Designing an antibody against a nitrite reductase

The target is a nitrite reductase from Planctomycetia, possibly just one domain of the enzyme. Its sequence is: MSDFQSVAKAGDIPEGQGRCFPVNGTMVGVFQHQGEYFAINDFCPHMGASLSEGPVADDGSVMCPWHAWCFSIKDGKWLDNSNSGIKTPTYEVRLEGEQIQVCVPPPDTPAQSEDSGDDSSDEGATEVSDES

The site is a patch of loops and short strands that mixes aromatic, aliphatic and polar side chains. The binder is an antibody Fv, which starts as: VH: EVQLQQSGPELVQPGASVKISCKTSGYSITSSLIHWVKQSHGKSLEWIGGIRPNFGYISYKQSFKDKATLTVDKSSSTAYMELNSLTSEDSAVYYCATGELKYWGQGTLVTVSA VL: DILLTQSPAILSVSPGERVSFSCRASQSVRNFLHWFQQRINGSPRLLIEYATTRLSGIPSRFSGSGSGTDFTLTINSVESEDIADYYCQQSYYTPPTFGSGTKLEIK

Structure prediction before any mutation:
């Protein structure tokens, strides 16, 4: 169970806006929408633009500032094609007293599942490009 | 069912302007990215630009930024593209599309008379 | 802008034959490469998205493969209704771009 870490105080993130915080090795975008807080990975999965710097609409969507990809801040799904499987990771967030706290697992640890004993997926195993 | 219904064919003189409409149904126009695409006769498809009304976002391919103007009328669920200063090189079929290019209008033929 | 080079420009085959369409990108577009069919007087129809994913309602004789810069659309047994132009399109870079197309003809 990963610990919650304080990132900001209530009020530091205005309604309808997001702010970016480093948490446990991950850049996290934290948003306030309709009085609630939401946390997603701050890197747009397209080319890594900062999602917290993008505008947020009344329906809880955020638009990437570089190429206008649109994501739900609630579940991280790419809203222009939800069947694509493209999404941003989401994280638990809570308000503890006046502290906005986010729970982010550490960056990937080696899988211990027996069904992942082979890493020859062509995209990761081809000479490759080290770009993930 | 998602449908994009475009305005009919246009025959226009050089130097004129034309405004093509794209009425959407079964799909929210305000939360969508509406694309516009050109296809010159016998040639491939060329992206013109896109508009996302919910964010006031408009993007144009550089070669079209002084040629095309994209707008949306949210109350009628209709996207528009206006092409100005027409020349024979603008004669083409123009499409609107959305849903990451899953849904296309039927196309609007624009013919610029010599 | 990303150049998508399709080859050949024309494929002429008999019914029932296997046919492959080539698309090469001027730089990697990862798997953000999509295939369209356009019949005469028709709008483009999305067949394959993200290099390999066939859309609902597309016949199983269509398949896509490749990643990075080299992509292939395959029809494993051509039918007369497959007479059309075929385009690849990339969505990784702005502006999105289309290939020059391959015309499929049936002998």
């Amino acid at each position: 169970m990963s610990d919650f870490q304080s990132v900001a105080k209530a009020g530091d993130i205005p309604e309808g806006q997001g702010r970016c915080f480093p948490v446990n090795g991950t850049m996290v975008g934290v948003f306030q929408h309709q009085g609630e807080y939401f946390a997603i990975n701050d890197f747009c999965p397209h080319m890594g633009a900062s999602l917290s710097e993008g505008p947020v609409a009344d329906d809880g969507s955020v638009m990437c500032p570089w190429h206008a990809w649109c994501f739900s801040i609630k579940d991280g799904k790419w809203l222009d094609n939800s069947n694509s499987g493209i999404k941003t990771p989401t994280y638990e967030v809570r308000l503890e007293g006046e502290q906005i706290q986010v729970c982010v697992p550490p960056p990937d640890t080696p899988a211990q599942s027996e069904d992942s004993g082979d890493d020859s997926s062509d995209e990761g195993a081809t000479e490759v490009s080290d770009e993930s | 069912e998602v449908q994009l219904q475009q305005s009919g064919p246009e025959l226009v003189q050089p130097g004129a302007s034309v405004k093509i409409s794209c009425k959407t149904s079964g799909y929210s126009i305000t939360s969508s990215l509406i694309h516009w695409v050109k296809q010159s006769h016998g040639k491939s498809l060329e992206w013109i630009g896109g508009i996302r009304p919910n964010f006031g976002y408009i993007s144009y391919k550089q070669s079209f930024k002084d040629k095309a103007t994209l707008t949306v009328d949210k109350s009628s669920s209709t996207a528009y593209m206006e092409l100005n200063s027409l020349t024979s090189e603008d004669s083409a079929v123009y499409y609107c599309a959305t849903g990451e290019l899953k849904y296309w209008g039927q196309g609007t033929l624009v013919t610029v008379s010599a | 802008d990303i150049l998508l080079t399709q080859s050949p420009a024309i494929l002429s085959v008999s019914p029932g034959e296997r046919v492959s369409f080539s698309c090469r990108a001027s730089q990697s577009v990862r798997n953000f490469l999509h295939w369209f069919q356009q019949r005469i007087n028709g709008s483009p129809r999305l067949l394959i998205e993200y290099a390999t994913t066939r859309l609902s309602g597309i016949p199983s004789r269509f398949s896509g493969s490749g990643s990075g810069t080299d992509f292939t659309l395959t029809i494993n047994s051509v039918e007369s209704e497959d007479i059309a132009d075929y385009y690849c399109q990339q969505s990784y870079y702005t502006p999105p771009t289309f290939g020059s197309g391959t015309k499929l003809e049936i002998k």

Numbering runs sequentially along each chain, without an antibody scheme. Binder residues are marked heavy or light, and all others belong to the target. Every structure and every verdict on binding here is computed rather than measured.

In the starting model, heavy CDR-H2 covers the surface around M63, where heavy R52 also hydrogen-bonds to the A68 backbone and forms a salt bridge with D80. CDR-H3 lies by W78 and N81, while the light chain meets H46, M47, W69 and the stretch from W78 to I86. Each trial mutates the best design so far, the template, and is compared with it.

1. Light T94, in CDR-L3, only grazes H67. After light T94Y, how well does this binder bind? Probably better than before. The tyrosine rests against H67 and hydrogen-bonds to its backbone. A long aromatic side chain with a polar tip seems to span a gap that threonine leaves open. The mutation enters the template.

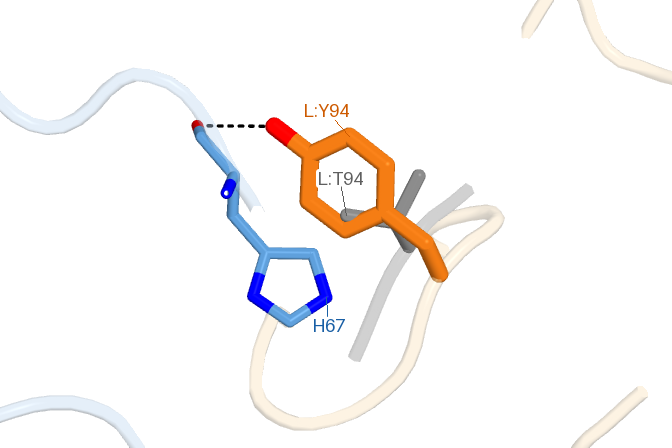
Light T94Y beside H67, with the old side chain in gray, the new one in orange and the target in blue. Dashes in these pictures mark polar contacts in a single prediction; some don't hold up in repeat predictions, and the text doesn't count them.

2. Heavy E100 lies against W78 and D80, its negative charge close to that of D80, and light Y93 rests on M47. Is heavy E100D + light Y93F expected to enhance affinity, reduce it or leave it alone? The prediction is enhanced affinity. The pose shifts, and heavy D100 keeps W78, leaves D80 and hydrogen-bonds to N81. Light F93 still covers M47. The shorter acid plausibly trades repulsion for a hydrogen bond, though the two mutations cannot be credited separately. Both are carried forward.

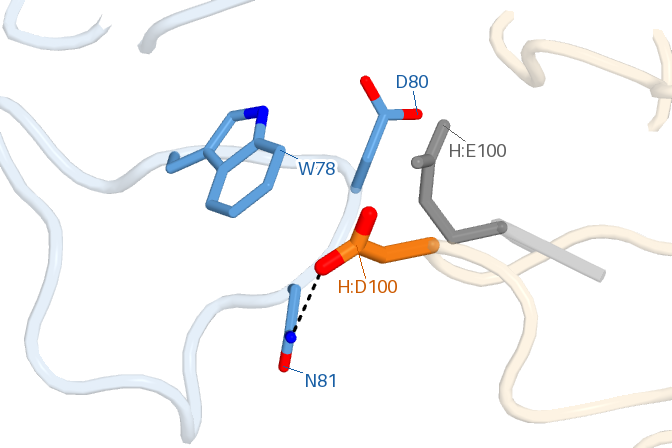
Heavy E100D with W78, D80 and N81.

3. Light N31, in CDR-L1, makes no lasting contact with the target. How would you characterise the impact of light N31D on the bound state? Its predicted stability is about the same. The pose moves, but the aspartate finds no steady partner either, which may be why the added charge matters so little. The template stays as it is.

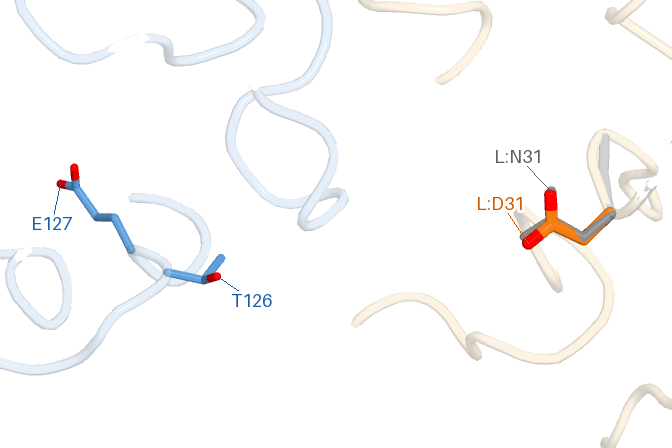
Light N31D with T126 and E127.

4. In CDR-L3, light S91 hydrogen-bonds through its backbone to H46, light F93 covers M47, and light Y94 lies against H67 and D130, part of the target's acidic tail. What's the verdict on light S91Y + F93E + Y94H? Strongly unfavorable, with far weaker binding predicted. The variant has no reliable pose, so its contacts cannot be read. Crowding at light 91, a charge beside methionine and a shorter reach at light 94 are all possible causes. None of the mutations is kept.

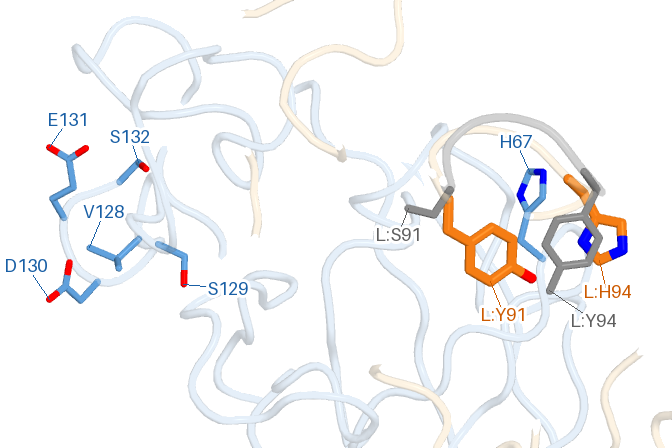
Light Y94H and light S91Y with H67 and the tail from V128 to S132.

5. Heavy Y57 sits on M63 and A68, and light R30 hydrogen-bonds to the backbone of E123. Will the target be bound less tightly after heavy Y57T + light R30Y? Yes, far less tightly, by prediction, and the template stands. The complex cannot be modelled with confidence. Threonine may be too small to cover the hydrophobic surface, and losing arginine removes a positive charge near the acidic tail. Either could be responsible.

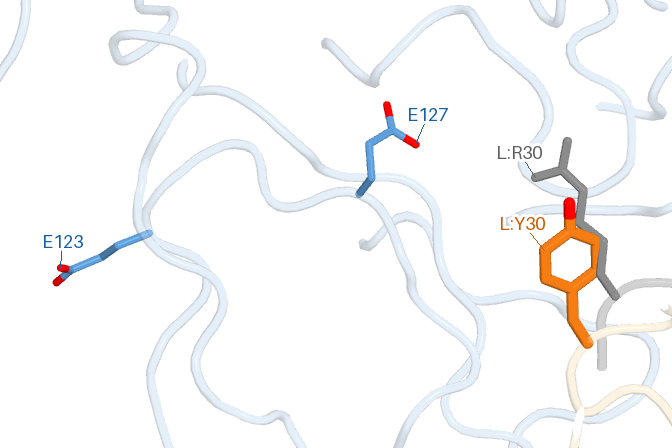
Light R30Y with E123 and E127.

6. Light E49, a framework residue, hydrogen-bonds to N81. Light Y92 rests on M47 and bonds through its backbone to H46, while light Y94 contacts H67 and D130. After light E49Q + Y92H + Y94N, how well does this binder bind? Probably far less well, so the variant is set aside. No dependable pose emerges. Replacing both tyrosines with smaller polar residues likely costs packing, but the lost charge at light 49 may contribute too.

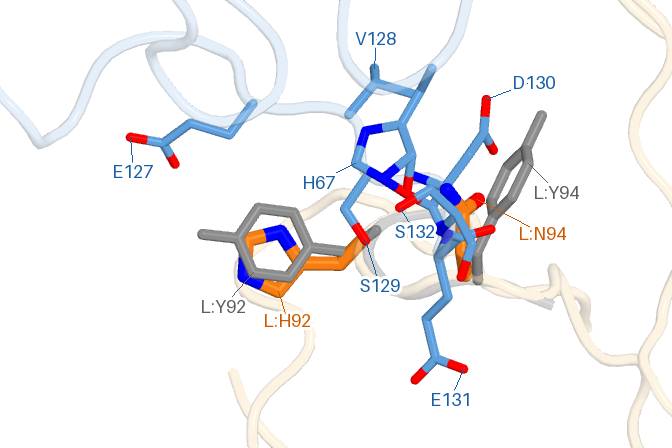
Light Y92H and light Y94N, laid onto the earlier design's pose, with H67 and the tail from E127 to S132.

7. Heavy Y27 brushes L79 and D80, light F32 lies against H46 and W69, and light Y94 meets H67 and D130. Does heavy Y27E + light F32Y + light Y94R enhance affinity, reduce it or do neither? It greatly reduces predicted affinity and is dropped. In a shifted pose, heavy E27 has no steady contact, light Y32 keeps its packing and adds a hydrogen bond to the H46 backbone, and light R94 retains H67 but not D130. Flexible arginine may be a poor substitute for a ring, although these modest contact changes hardly explain so large a loss.

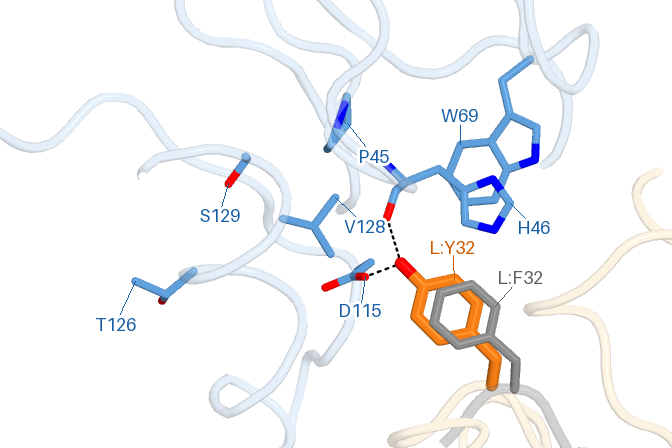
Light F32Y with P45, H46, W69 and tail residues including T126 and V128.

8. The template still has light S91 bonded through its backbone to H46 and light F93 on M47. What does light S91D + F93H do to the bound state? It is predicted to destabilise it severely, and neither mutation stays. Light D91 preserves the backbone bond, but light H93 only skims M47. The pose shifts, and heavy D100 loses both its packing on W78 and its hydrogen bond to N81. Methionine probably prefers the less polar ring, and a disturbance in one loop appears able to travel across the interface.

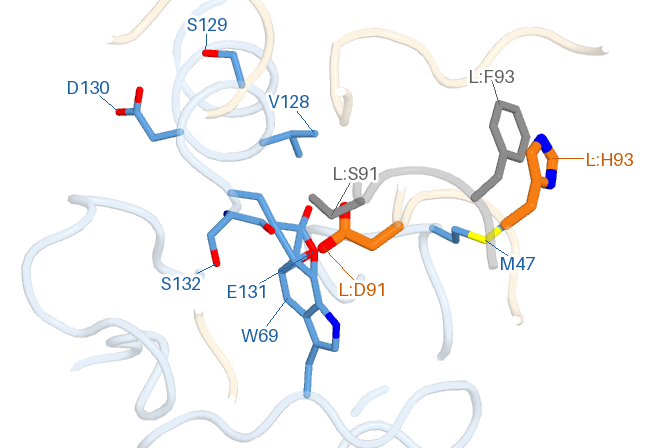
Light S91D and light F93H with M47, W69 and the tail from V128 to S132.

9. Light F32 contacts H46 and W69, and light Y94 contacts H67 and D130. What's the verdict on light F32Y + Y94L? Very unfavorable: computed binding is much weaker, and the template is unchanged. Light Y32 keeps the same partners, light L94 touches only H67, and as the pose shifts heavy N54 gains a hydrogen bond to D59. The contacts leave the size of the loss unexplained. As in trial 7, a hydroxyl is added at light 32 and a ring removed at light 94, so the effects remain entangled.

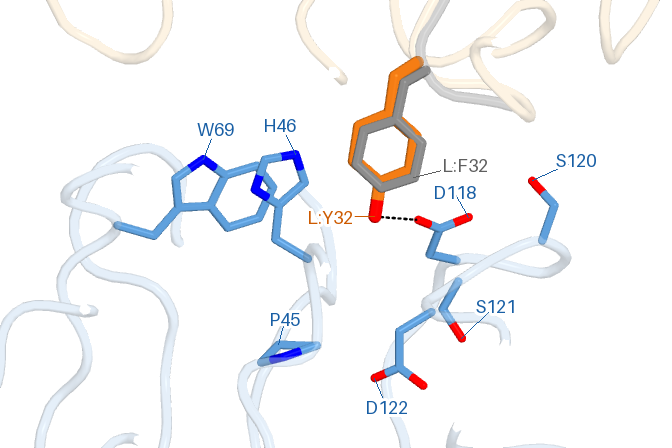
Light F32Y with P45, H46, W69 and tail residues including D118 and D122.

10. Light E49 hydrogen-bonds to N81, whereas light P95 has no steady contact. Will the target be bound less tightly after light E49S + P95K? Yes, the prediction is much looser binding, and the pair is discarded. There is no trustworthy pose to inspect. Serine may be too short to reach N81, and proline may be shaping CDR-L3 even without touching the target.

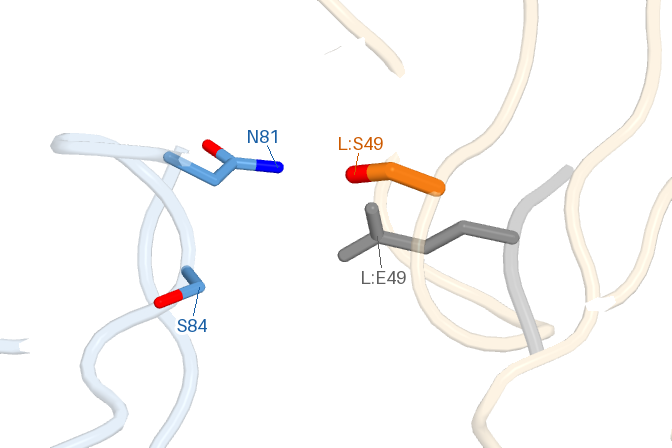
Light E49S with N81 and S84.

11. Heavy Y27 makes glancing contact with L79 and D80, heavy N54 just reaches A57, and light N31 has no steady partner. After heavy Y27D + heavy N54Q + light N31D, how well does this binder bind? Probably better than before, and all three join the template. The pose shifts, and heavy Q54 settles against A57 and hydrogen-bonds to D59. Neither new aspartate makes a lasting contact. Glutamine's extra reach is an attractive explanation, since light N31D alone changed little in trial 3. Still, it is not isolated, and a bond to D59 did not rescue trial 9.

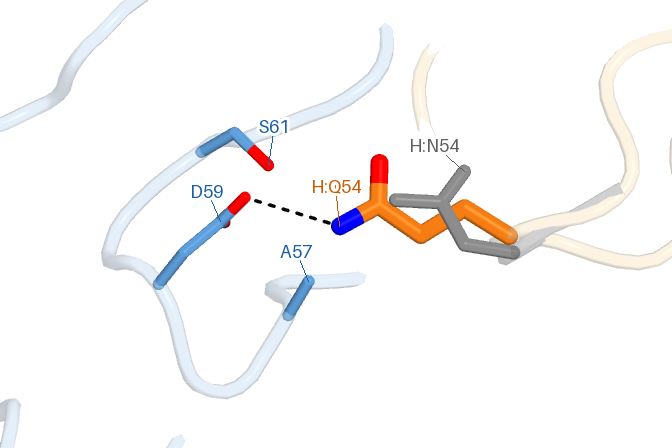
Heavy N54Q with A57, D59 and S61.

12. Heavy F55 nestles among P55, V56, A57, M63 and C70. In this template, light R30 grazes P45 and H46, and light Y94 lies against H46 and H67. Is heavy F55N + light R30M + light Y94F affinity-enhancing, affinity-reducing or neutral? It is predicted to be sharply affinity-reducing, and it is not adopted. No convincing pose is found. A small amide looks ill suited to the hydrophobic patch that phenylalanine covers, though the lost arginine and tyrosine hydroxyl may also matter.

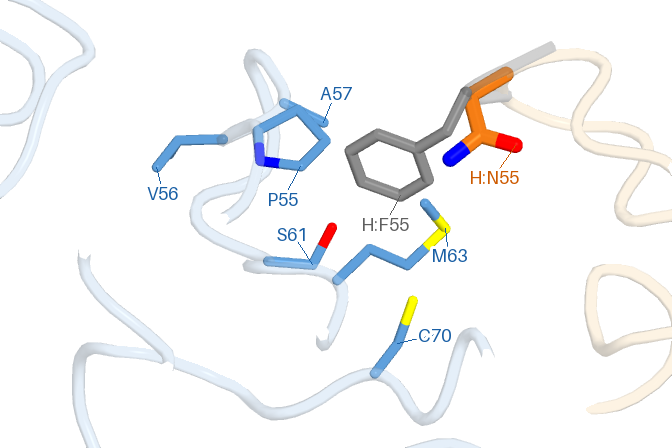
Heavy F55N, laid onto the earlier design's pose, with P55, V56, A57, S61, M63 and C70.

13. Heavy P53 sits in CDR-H2, between residues that contact the target, but has no steady contact itself. How does heavy P53A affect the bound state? In the model it is essentially unaltered. Alanine also stays clear of the target, and the loop apparently tolerates losing this proline's rigidity. The template keeps proline.

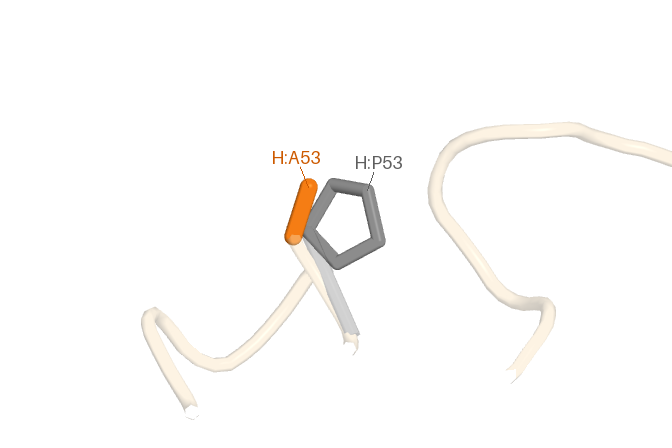
Heavy P53A, with no target residue close enough to be drawn.

14. Heavy F55 covers the patch from P55 to A57 along with M63 and C70, light E49 bonds to N81, and light Y50 rests on W78 and I86. What's the verdict on heavy F55H + light E49L + light Y50F? Decidedly unfavorable, with far weaker binding expected, so the template holds. The pose is too uncertain to interpret. Histidine brings polarity to a greasy surface, and leucine's side chain cannot hydrogen-bond to N81. Both are plausible costs, and the missing hydroxyl at light 50 cannot be judged separately.

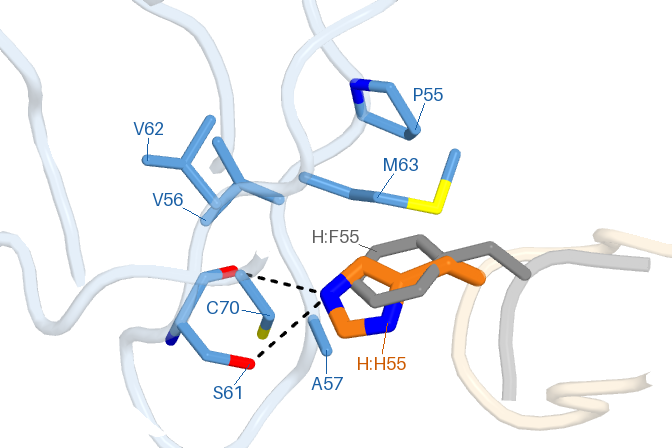
Heavy F55H with P55, V56, A57, M63 and C70 among its neighbours.

15. Light F32 lies against H46 and W69, and light Y50 against W78 and I86. Will the target be bound less tightly after light F32Y + Y50L? Yes, it is predicted to be bound less tightly, and the pair is left out. Light Y32 keeps its packing and bonds to the P45 backbone, and light Y94 gains a hydrogen bond to W69. However, light L50 retains only I86, and heavy D100 loses its hold on N81. The losses around W78 and N81 seem to outweigh the new bonds, though light F32Y has now appeared in three losing combinations and may share the blame.

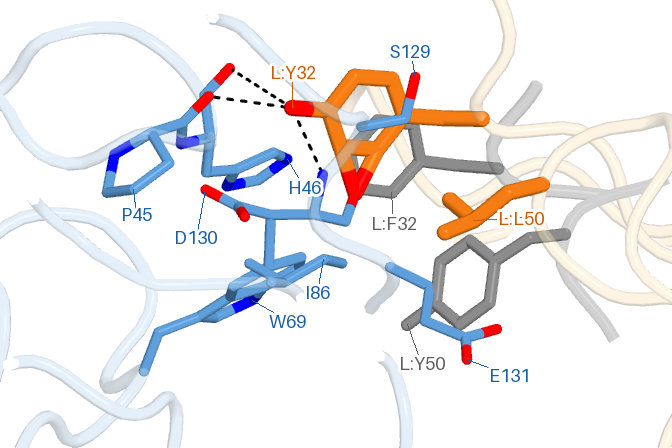
Light F32Y and light Y50L with P45, H46, W69, I86 and the tail from S129 to E131.

The best design overall comes from trial 11, carrying heavy Y27D + N54Q + E100D and light N31D + Y93F + T94Y. Its modelled interface is confident, and its predicted binding is far better than at the start. Its sequence is: VH: EVQLQQSGPELVQPGASVKISCKTSGDSITSSLIHWVKQSHGKSLEWIGGIRPQFGYISYKQSFKDKATLTVDKSSSTAYMELNSLTSEDSAVYYCATGDLKYWGQGTLVTVSA VL: DILLTQSPAILSVSPGERVSFSCRASQSVRDFLHWFQQRINGSPRLLIEYATTRLSGIPSRFSGSGSGTDFTLTINSVESEDIADYYCQQSYFYPPTFGSGTKLEIK

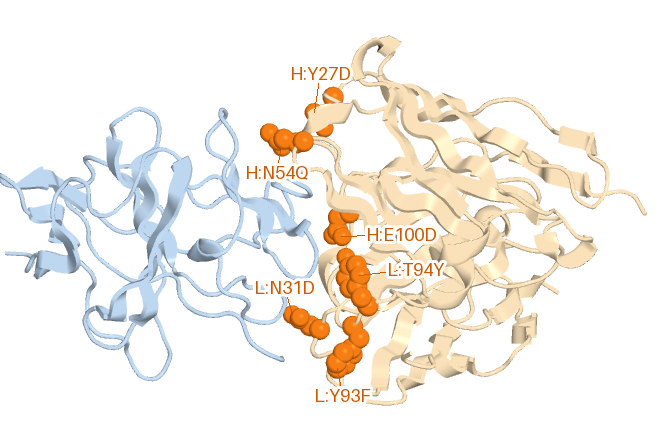
The whole final complex, with the target in pale blue, the binder in pale orange and side chains that differ from the start as orange spheres.

What does this target want from a binder? The predictions favor aromatic cover on its hydrophobic surfaces: heavy F55 and Y57 around M63, light F32 at H46 and W69, light Y50 at W78 and I86, and light Y92 and F93 on M47. Tyrosine at light 94, against H67, is the best-supported choice because it improves the prediction on its own.

They also favor polar side chains of matching length. Heavy R52 pairs with D80, heavy Q54 reaches D59, and heavy D100, heavy K102 and light E49 all hydrogen-bond to N81. Light S91 and Y92 hold H46 through their backbones, while light 31 and heavy 53 accept the substitutions tried with little effect.

The predictions argue against swapping the interface rings for smaller or more polar residues, replacing light E49 or S91, and adding a hydroxyl at light 32, although each of these warnings rests on combined mutations. An acid at heavy 100 long enough to approach D80 also looks worth avoiding. An extra modelled hydrogen bond is no assurance of improvement, especially when existing contacts are lost along the way.